# A nanobody against a bacterial methyltransferase-type DNA-binding domain

The target was a bacterial protein containing a methylated-DNA-[protein]-cysteine S-methyltransferase DNA-binding domain. Its site comprised an aromatic-rich helix near the N-terminus, part of a second helix, neighbouring loops and the C-terminal tail.

Target sequence: MPKIDRKFKDMVYYFVFQIPEGRVMTYGQLATLCGYPRAARAVGQIAHFGPIDLPWHRVVNKKGGLAATFSFGGLEGQRKLLEQEGIDIVDNRINNLEEYLWQPINYR

Starting nanobody (VHH) sequence: QLQLVESGGGLVQAGGSLRLSCTASGSTWVMGWFRQGPGKEREFVAVIAVSSGRTYYVDSVKGRFTISRDNAKNTLYLQMNSLKSEDTAVYYCAATLNPYVLEIYWGKGTRVTVSS

Computed backbone of the complex, before any changes:
Amino acid sequence: MPKIDRKFKDMVYYFVFQIPEGRVMTYGQLATLCGYPRAARAVGQIAHFGPIDLPWHRVVNKKGGLAATFSFGGLEGQRKLLEQEGIDIVDNRINNLEEYLWQPINYR
Amino acid sequence: QLQLVESGGGLVQAGGSLRLSCTASGSTWVMGWFRQGPGKEREFVAVIAVSSGRTYYVDSVKGRFTISRDNAKNTLYLQMNSLKSEDTAVYYCAATLNPYVLEIYWGKGTRVTVSS
Repeated sequence: MPKIDRKFKDMVYYFVFQIPEGRVMTYGQLATLCGYPRAARAVGQIAHFGPIDLPWHRVVNKKGGLAATFSFGGLEGQRKLLEQEGIDIVDNRINNLEEYLWQPINYR
Repeated sequence: QLQLVESGGGLVQAGGSLRLSCTASGSTWVMGWFRQGPGKEREFVAVIAVSSGRTYYVDSVKGRFTISRDNAKNTLYLQMNSLKSEDTAVYYCAATLNPYVLEIYWGKGTRVTVSS
């Protein structure tokens, strides 16, 4: 397995929990937020094997694409959950991704 | 500048219970508990969304620990039941102030020791 330390995984969990209903983040945004901007693929692995009671449906790729490996019914499952939150999906991709991105600004 | 002050740590026998508190000096968006056991890295335990009351727990504490909040007092609680020696740690309160700035604020920690 690729190196995923517990601290990084725990931070991903903590921040994924916070993604608001009707908003999404990309794997790359989460990786950056958690201090490892080049670790988007590791975030994807964390999401795939992650706990079921976190809102992993709100995590998408950089083009707004849904995950075929999404644990609750693949593309269709993720699409249904996002549409229930008012997010517009076309061809398994978020339409106008920028409208739905949760882009918090970190102030030091 | 948010300040978090934990209390309620102590010595408890295995199988026992303990309740931790954390008082925040201002409004928060999300609050949670992390812990650091002897010789280990700090690890996530539980989190609560302040407005909705929605929670998440790591598997190792599910069914034993309950996170809750008294919104009127800006106070976070962690009820810890069925304590095990592996729960021995310094417990840290954590908070995120709002959904636009995700900086984590940390308390100083409160020590929990679970003896056999």

All structures and binding effects described here were computed, not measured. Residues are numbered sequentially along each chain, without an antibody scheme, and belong to the binder unless assigned to the target. Each variant was made from, and compared with, the best design so far, called the template.

## The aromatic patch and the CDR3 loop

In silico, Tyr56→Phe/Val101→Ile raised affinity, and the pair entered the template. Phe56 kept the tyrosine's place against target Tyr13, Phe17, Pro51, Asp53 and Leu54, a largely nonpolar patch where the hydroxyl may have been dispensable. Val101 had rested on target Tyr107, whereas Ile101 only grazed the tail, and Glu43 stopped packing against target Arg6. These contacts did not explain the gain, and neither mutation could be credited alone.

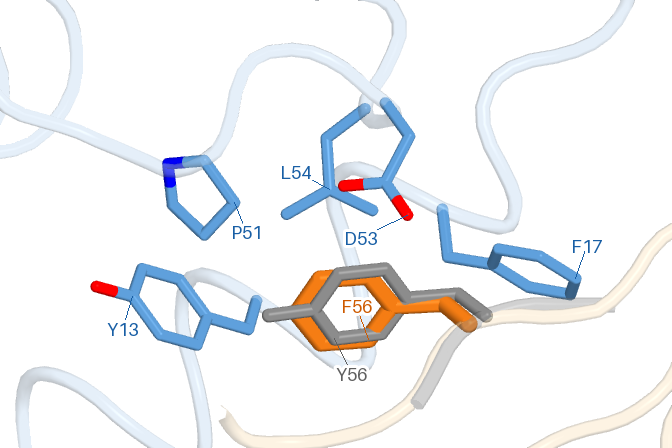
Tyr56→Phe, with the old side chain in gray, the new one in orange, and target Tyr13, Phe17, Pro51, Asp53 and Leu54 in blue. Only one of the repeated predictions is pictured each time, with dashes for its possible hydrogen bonds; a bond that most other predictions lack is treated as absent in the text.

Relative to the template, Thr55→Leu/Leu102→His was predicted to bind worse. Position 55 remained at the fringe of target Phe17. His102 kept the leucine's contacts with target Phe15 and Leu33 but exchanged target Trp102 and Pro104 for Ile105. A polar ring may have suited this hydrophobic pocket poorly, although its effect was not isolated.

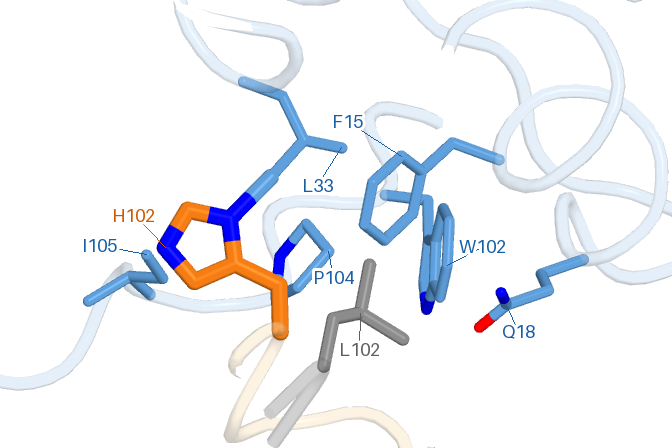
Leu102→His among target Phe15, Leu33, Trp102, Pro104 and Ile105.

The Thr96→Trp variant was modelled as a far weaker binder. Thr96 had hydrogen-bonded to target Tyr14 and Gln18, and the variant could not be placed reliably on the target. An indole was probably too large for the space that this small polar residue occupied.

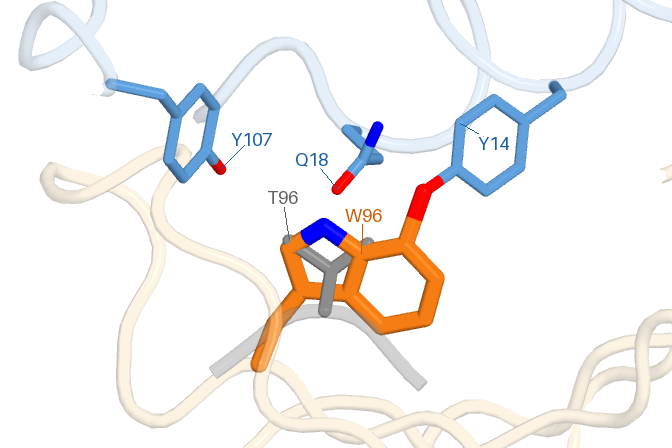
Thr96→Trp beside target Tyr14, Gln18 and Tyr107.

Ile101→Tyr left predicted binding about level with the template. Tyrosine lay against target Ile105, where isoleucine had only brushed the tail, but the closer contact brought no evident benefit and Ile101 stayed.

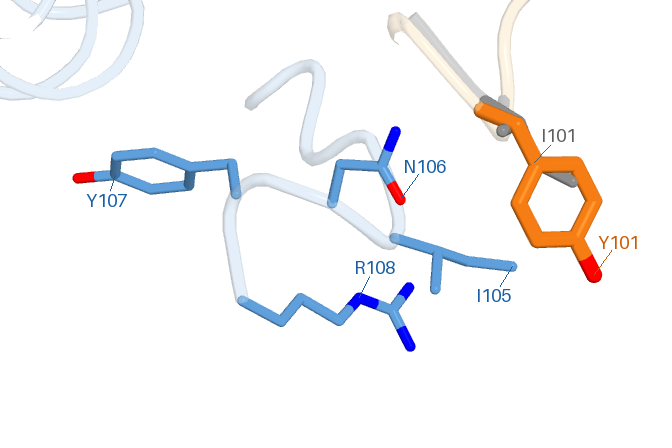
Ile101→Tyr along target Ile105, Asn106, Tyr107 and Arg108.

Leu102→Val greatly raised computed affinity and was carried forward. Valine preserved the packing against target Phe15, Leu33, Trp102 and Pro104, added target Asn106, and formed a main-chain hydrogen bond with the backbone of target Ile105. Thr96 ceased to pack against target Gln18. Short, β-branched side chains favor an extended backbone, so valine may have helped the loop pair with the tail while still occupying the pocket.

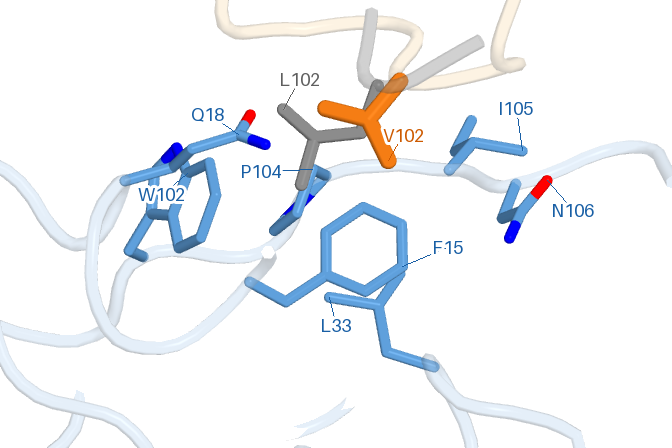
Leu102→Val among target Phe15, Leu33, Trp102, Pro104, Ile105 and Asn106.

Against this new template, Pro99→Val was expected to bind about the same, and it was not adopted. The backbone hydrogen bond to target Trp102 survived. Val99 also leaned on that residue, while Val102 lost touch with target Leu33, possibly an even exchange.

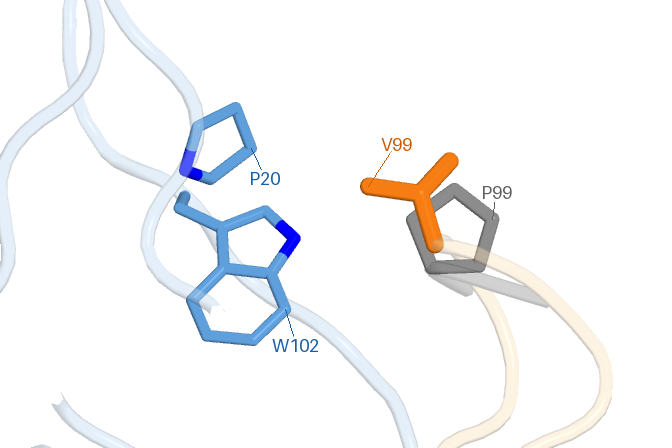
Pro99→Val near target Pro20 and Trp102.

## Along the target helix

The Thr96→Leu variant was a much weaker binder in the model, with no dependable bound arrangement. Leucine could not reproduce the threonine's hydrogen bond to target Tyr14. Like tryptophan, it both added bulk and removed a hydroxyl, and either change could have been responsible.

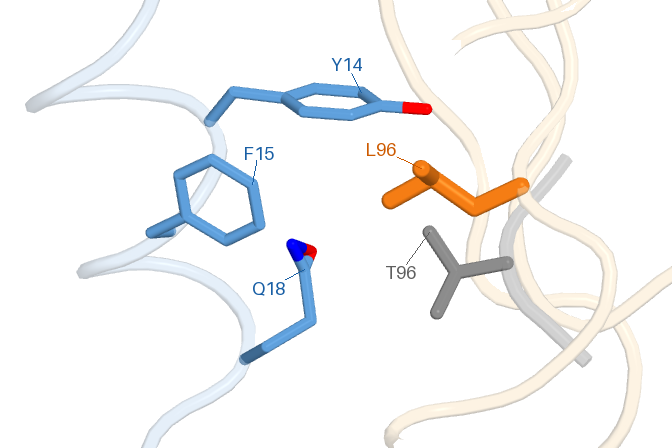
Thr96→Leu beside target Tyr14, Phe15 and Gln18.

Val47→Leu gave a poorer predicted binder. Both side chains lay against target Tyr14 and Phe17, but with leucine, Val30 lost its packing against target Tyr14 and Phe44 against target Tyr13. New contacts of Trp29 with target Pro20 and Glu43 with target Arg6 did not compensate. The longer side chain may have tilted the binder on the helix.

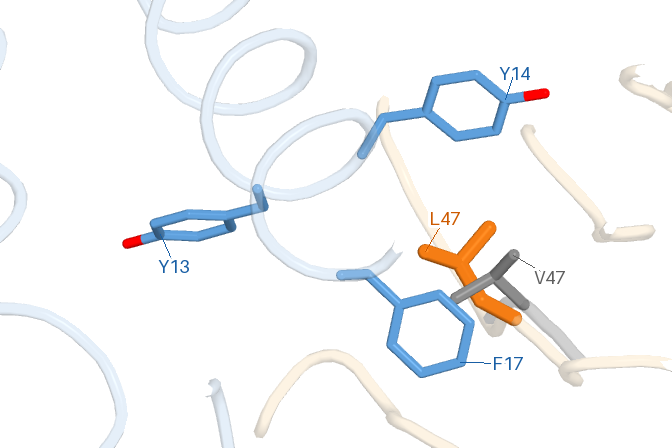
Val47→Leu facing target Tyr13, Tyr14 and Phe17.

In silico, Trp29→Arg/Pro99→Val increased affinity, and both mutations were kept. Trp29 had only skimmed target Gln18, whereas Arg29 hydrogen-bonded to its backbone. Val99 retained the backbone bond to target Trp102. Because Pro99→Val alone had been neutral, the gain probably depended on the change at position 29.

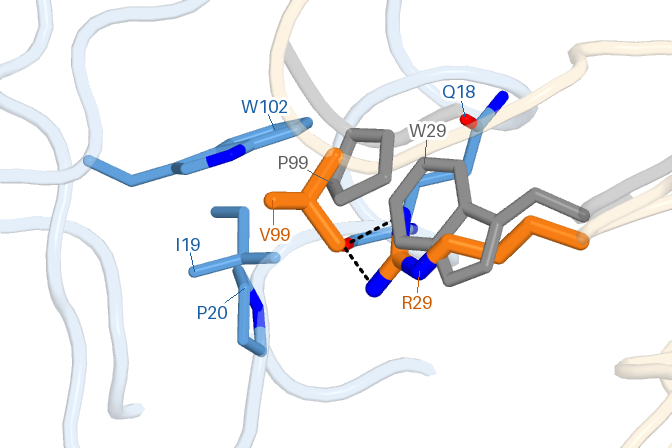
Trp29→Arg/Pro99→Val with target Gln18, Ile19, Pro20 and Trp102.

Compared with that template, Arg54→Ile/Ala94→Gly was predicted to bind far worse. Isoleucine still packed against target Phe17 and removed a positive charge near target Arg58, but it gave up the arginine's hydrogen bond to the backbone of target Phe17. Gly94 lost a faint contact with target Tyr14. The missing bond, a more flexible base to CDR3, or both may have outweighed any relief of repulsion.

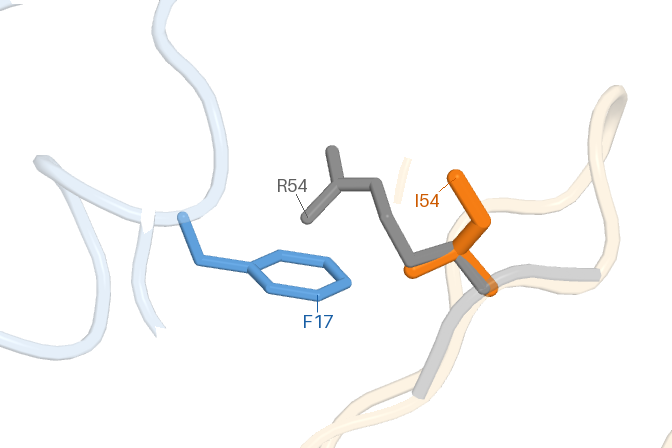
Arg54→Ile beside target Phe17.

## Between the helix and the tail

The Arg29→Gln/Glu103→Gly variant was computed to be a far weaker binder. Gln29 made no lasting contact in place of the bond to target Gln18. Glu103 had rested against target Arg108, whereas glycine merely brushed target Asn106 and Tyr107, and Val102 lost its packing against target Asn106. Glycine may have loosened the segment paired with the tail, though it was not tested alone.

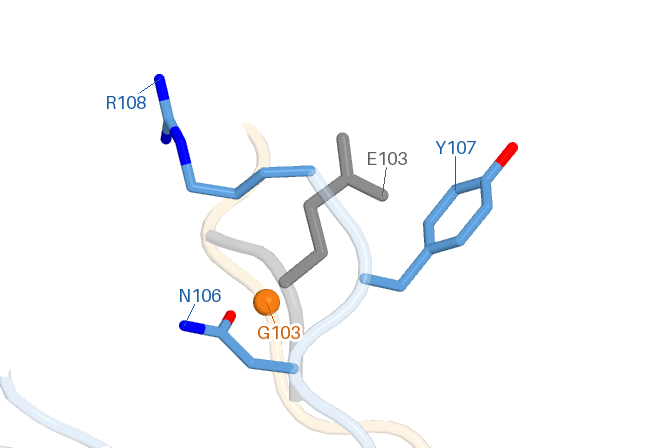
Glu103→Gly along target Asn106, Tyr107 and Arg108.

Val30→Leu produced a much poorer predicted binder. Valine had nestled among target Tyr14, Phe17 and Gln18, and no trustworthy complex emerged with leucine. Since both are hydrophobic, the likelier problem was size or branching.

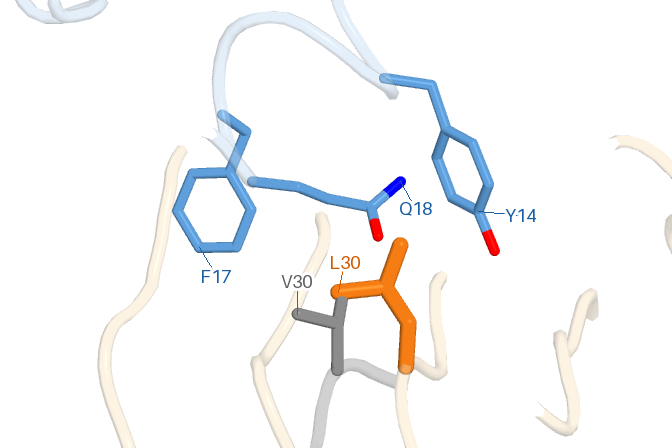
Val30→Leu facing target Tyr14, Phe17 and Gln18.

Arg29→Asn left computed affinity essentially unchanged, and Arg29 stayed. Asparagine hardly reached target Gln18 and lacked the hydrogen bond, so that bond appeared dispensable. The earlier gain may have owed more to removing tryptophan than to introducing arginine.

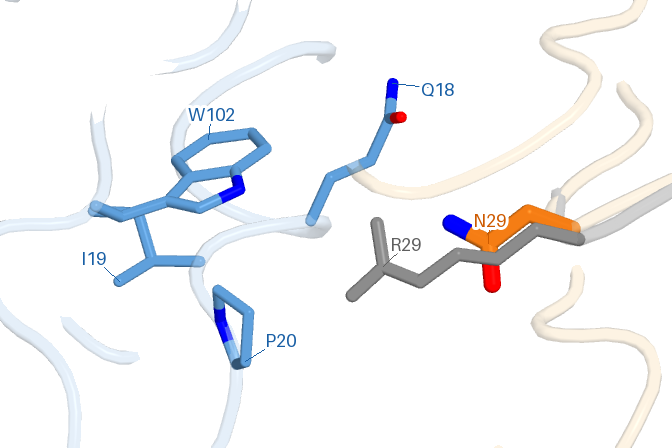
Arg29→Asn near target Gln18, Ile19, Pro20 and Trp102.

Relative to the template, Ile48→Leu/Val102→Tyr was expected to bind far worse. Position 48 stayed marginal to target Phe17. Tyr102 met target Leu33 and Asn106 but forfeited target Phe15, Trp102 and Pro104, along with the backbone bond to target Ile105. Val99 also lost its bond to target Trp102, and Phe44 its contact with target Tyr13. The pattern suggested an overfilled pocket, without excluding a contribution from Leu48.

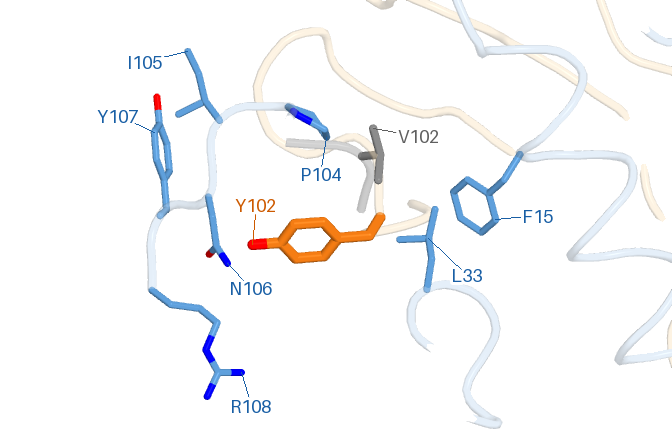
Val102→Tyr among target Phe15, Leu33, Pro104, Ile105 and Asn106.

## The framework face and flanking loops

The Val47→Met/Ala95→Gly variant was modelled as a weaker binder. Met47 still lay on target Tyr14 and Phe17, and position 95 still grazed target Tyr14. Val99 gained contacts with target Pro20 and Trp102, and Glu103 formed a salt bridge with target Arg108. As with Leu47, however, Phe44 parted from target Tyr13, again suggesting that a longer residue disturbed its neighbours, although Gly95 may have shared the cost.

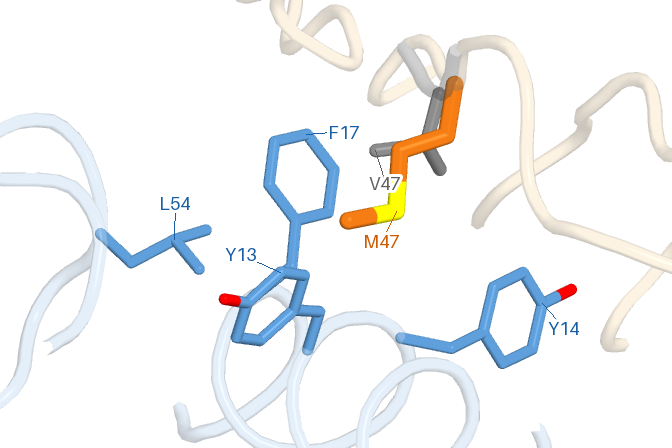
Val47→Met facing target Tyr13, Tyr14, Phe17 and Leu54.

Arg54→Leu/Tyr100→Ile yielded a far poorer predicted binder. Ile100 kept the backbone pairing with target Ile105. The leucine at 54 lost the hydrogen bond and most of the contact with target Phe17, and Phe44 no longer packed against target Tyr13. Both variants lacking Arg54 thus fared badly, consistent with a role for its bond, but each carried a second mutation.

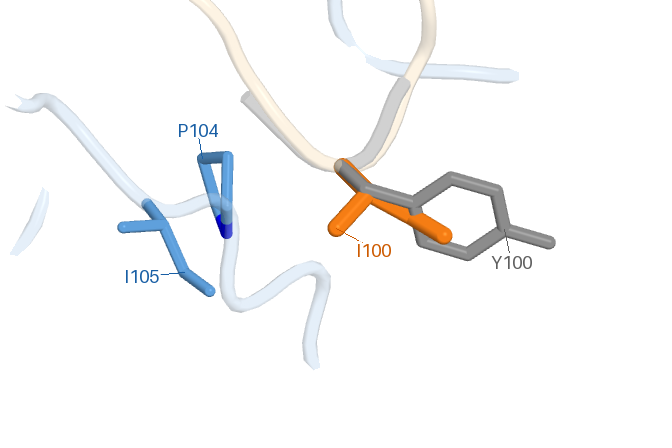
Tyr100→Ile beside target Pro104 and Ile105.

In silico, Ile48→Ser did not appreciably alter affinity and was not retained. Either residue scarcely met target Phe17, which may explain the tolerance. Added packing of Arg29 against target Gln18 made no evident difference.

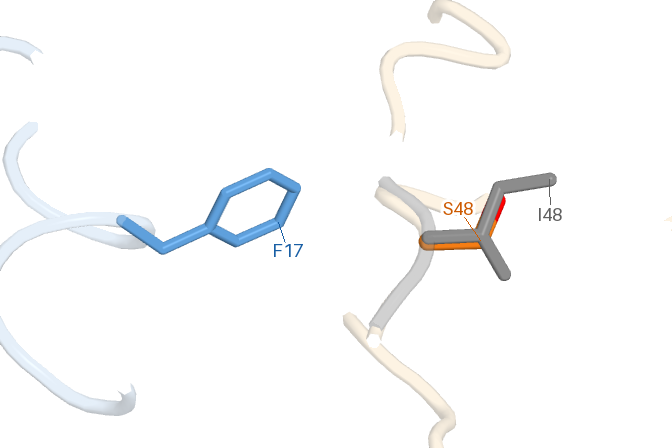
Ile48→Ser near target Phe17.

Against the template, Val30→Ser/Phe56→Tyr was predicted to bind much worse. Val30 had covered target Tyr14, Phe17 and Gln18, and Phe56 the patch around target Tyr13, but the variant found no reliable placement. Tyr56 had occupied that patch in the starting design, so the small, polar Ser30 was the likelier, though unproven, cause.

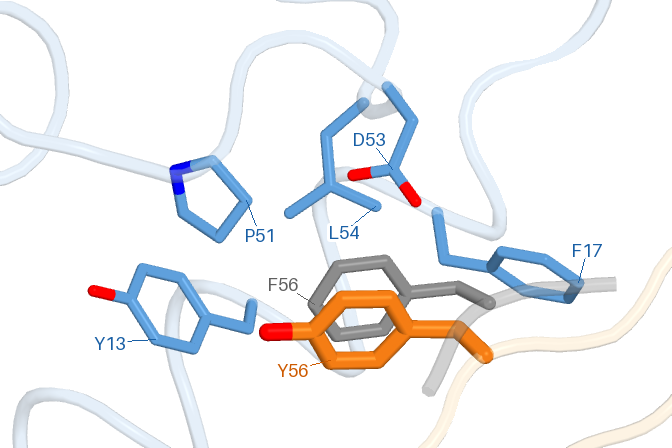
Phe56→Tyr with target Tyr13, Phe17, Pro51, Asp53 and Leu54.

The Ile48→Asn/Ile101→Leu variant was about equal to the template in computed binding and was set aside. Asn48 remained peripheral to target Phe17. Ile101 lay against target Tyr107 in this template; leucine added target Ile105, and Val99 gained packing against target Trp102. As with Tyr101, more contact along the tail brought no clear return.

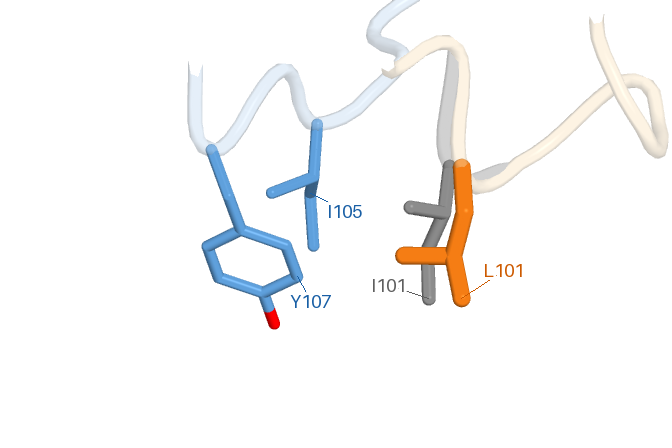
Ile101→Leu beside target Ile105 and Tyr107.

## The interface as a whole

The best design carried Trp29→Arg/Tyr56→Phe/Pro99→Val/Val101→Ile/Leu102→Val. It was predicted to bind far better than the starting nanobody, with a confidently modelled interface.

Final sequence: QLQLVESGGGLVQAGGSLRLSCTASGSTRVMGWFRQGPGKEREFVAVIAVSSGRTFYVDSVKGRFTISRDNAKNTLYLQMNSLKSEDTAVYYCAATLNVYIVEIYWGKGTRVTVSS

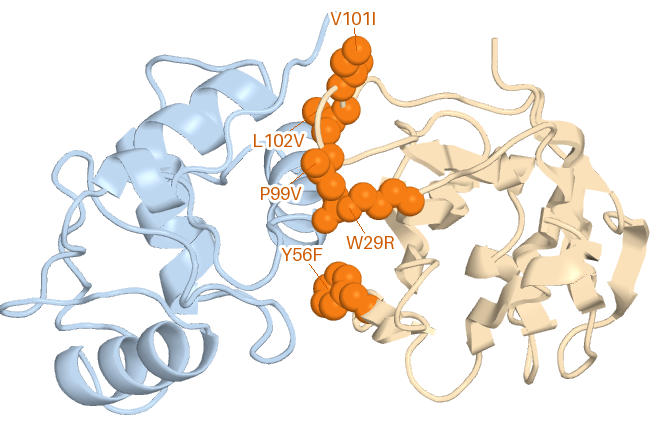
The final complex, with the target in pale blue, the binder in pale orange and the side chains that differ from the start as orange spheres.

The predictions favored compact, β-branched side chains at the centre of the interface: Val30 and Val47 against target Tyr14 and Phe17, Thr96 hydrogen-bonded to target Tyr14, and Val102 among target Phe15, Trp102 and Pro104. At the tail they favored backbone pairing of positions 100 and 102 with target Ile105. Phe34, Phe44 and Ile104 also covered the helix, and Glu43 and Lys62 formed salt bridges with target Arg6 and Asp53, respectively, but these positions were never varied.

On the weaker evidence of paired mutations, the predictions favored phenylalanine at 56, a hydrogen-bonding arginine at 54 and glutamate over glycine at 103. Arginine or asparagine appeared preferable to tryptophan at 29, while positions 48, 99 and 101 tolerated change. The models argued against enlarging residues 30, 47, 96 or 102 and, less certainly, against polar residues at 30 or 102 and new glycines in or beside CDR3.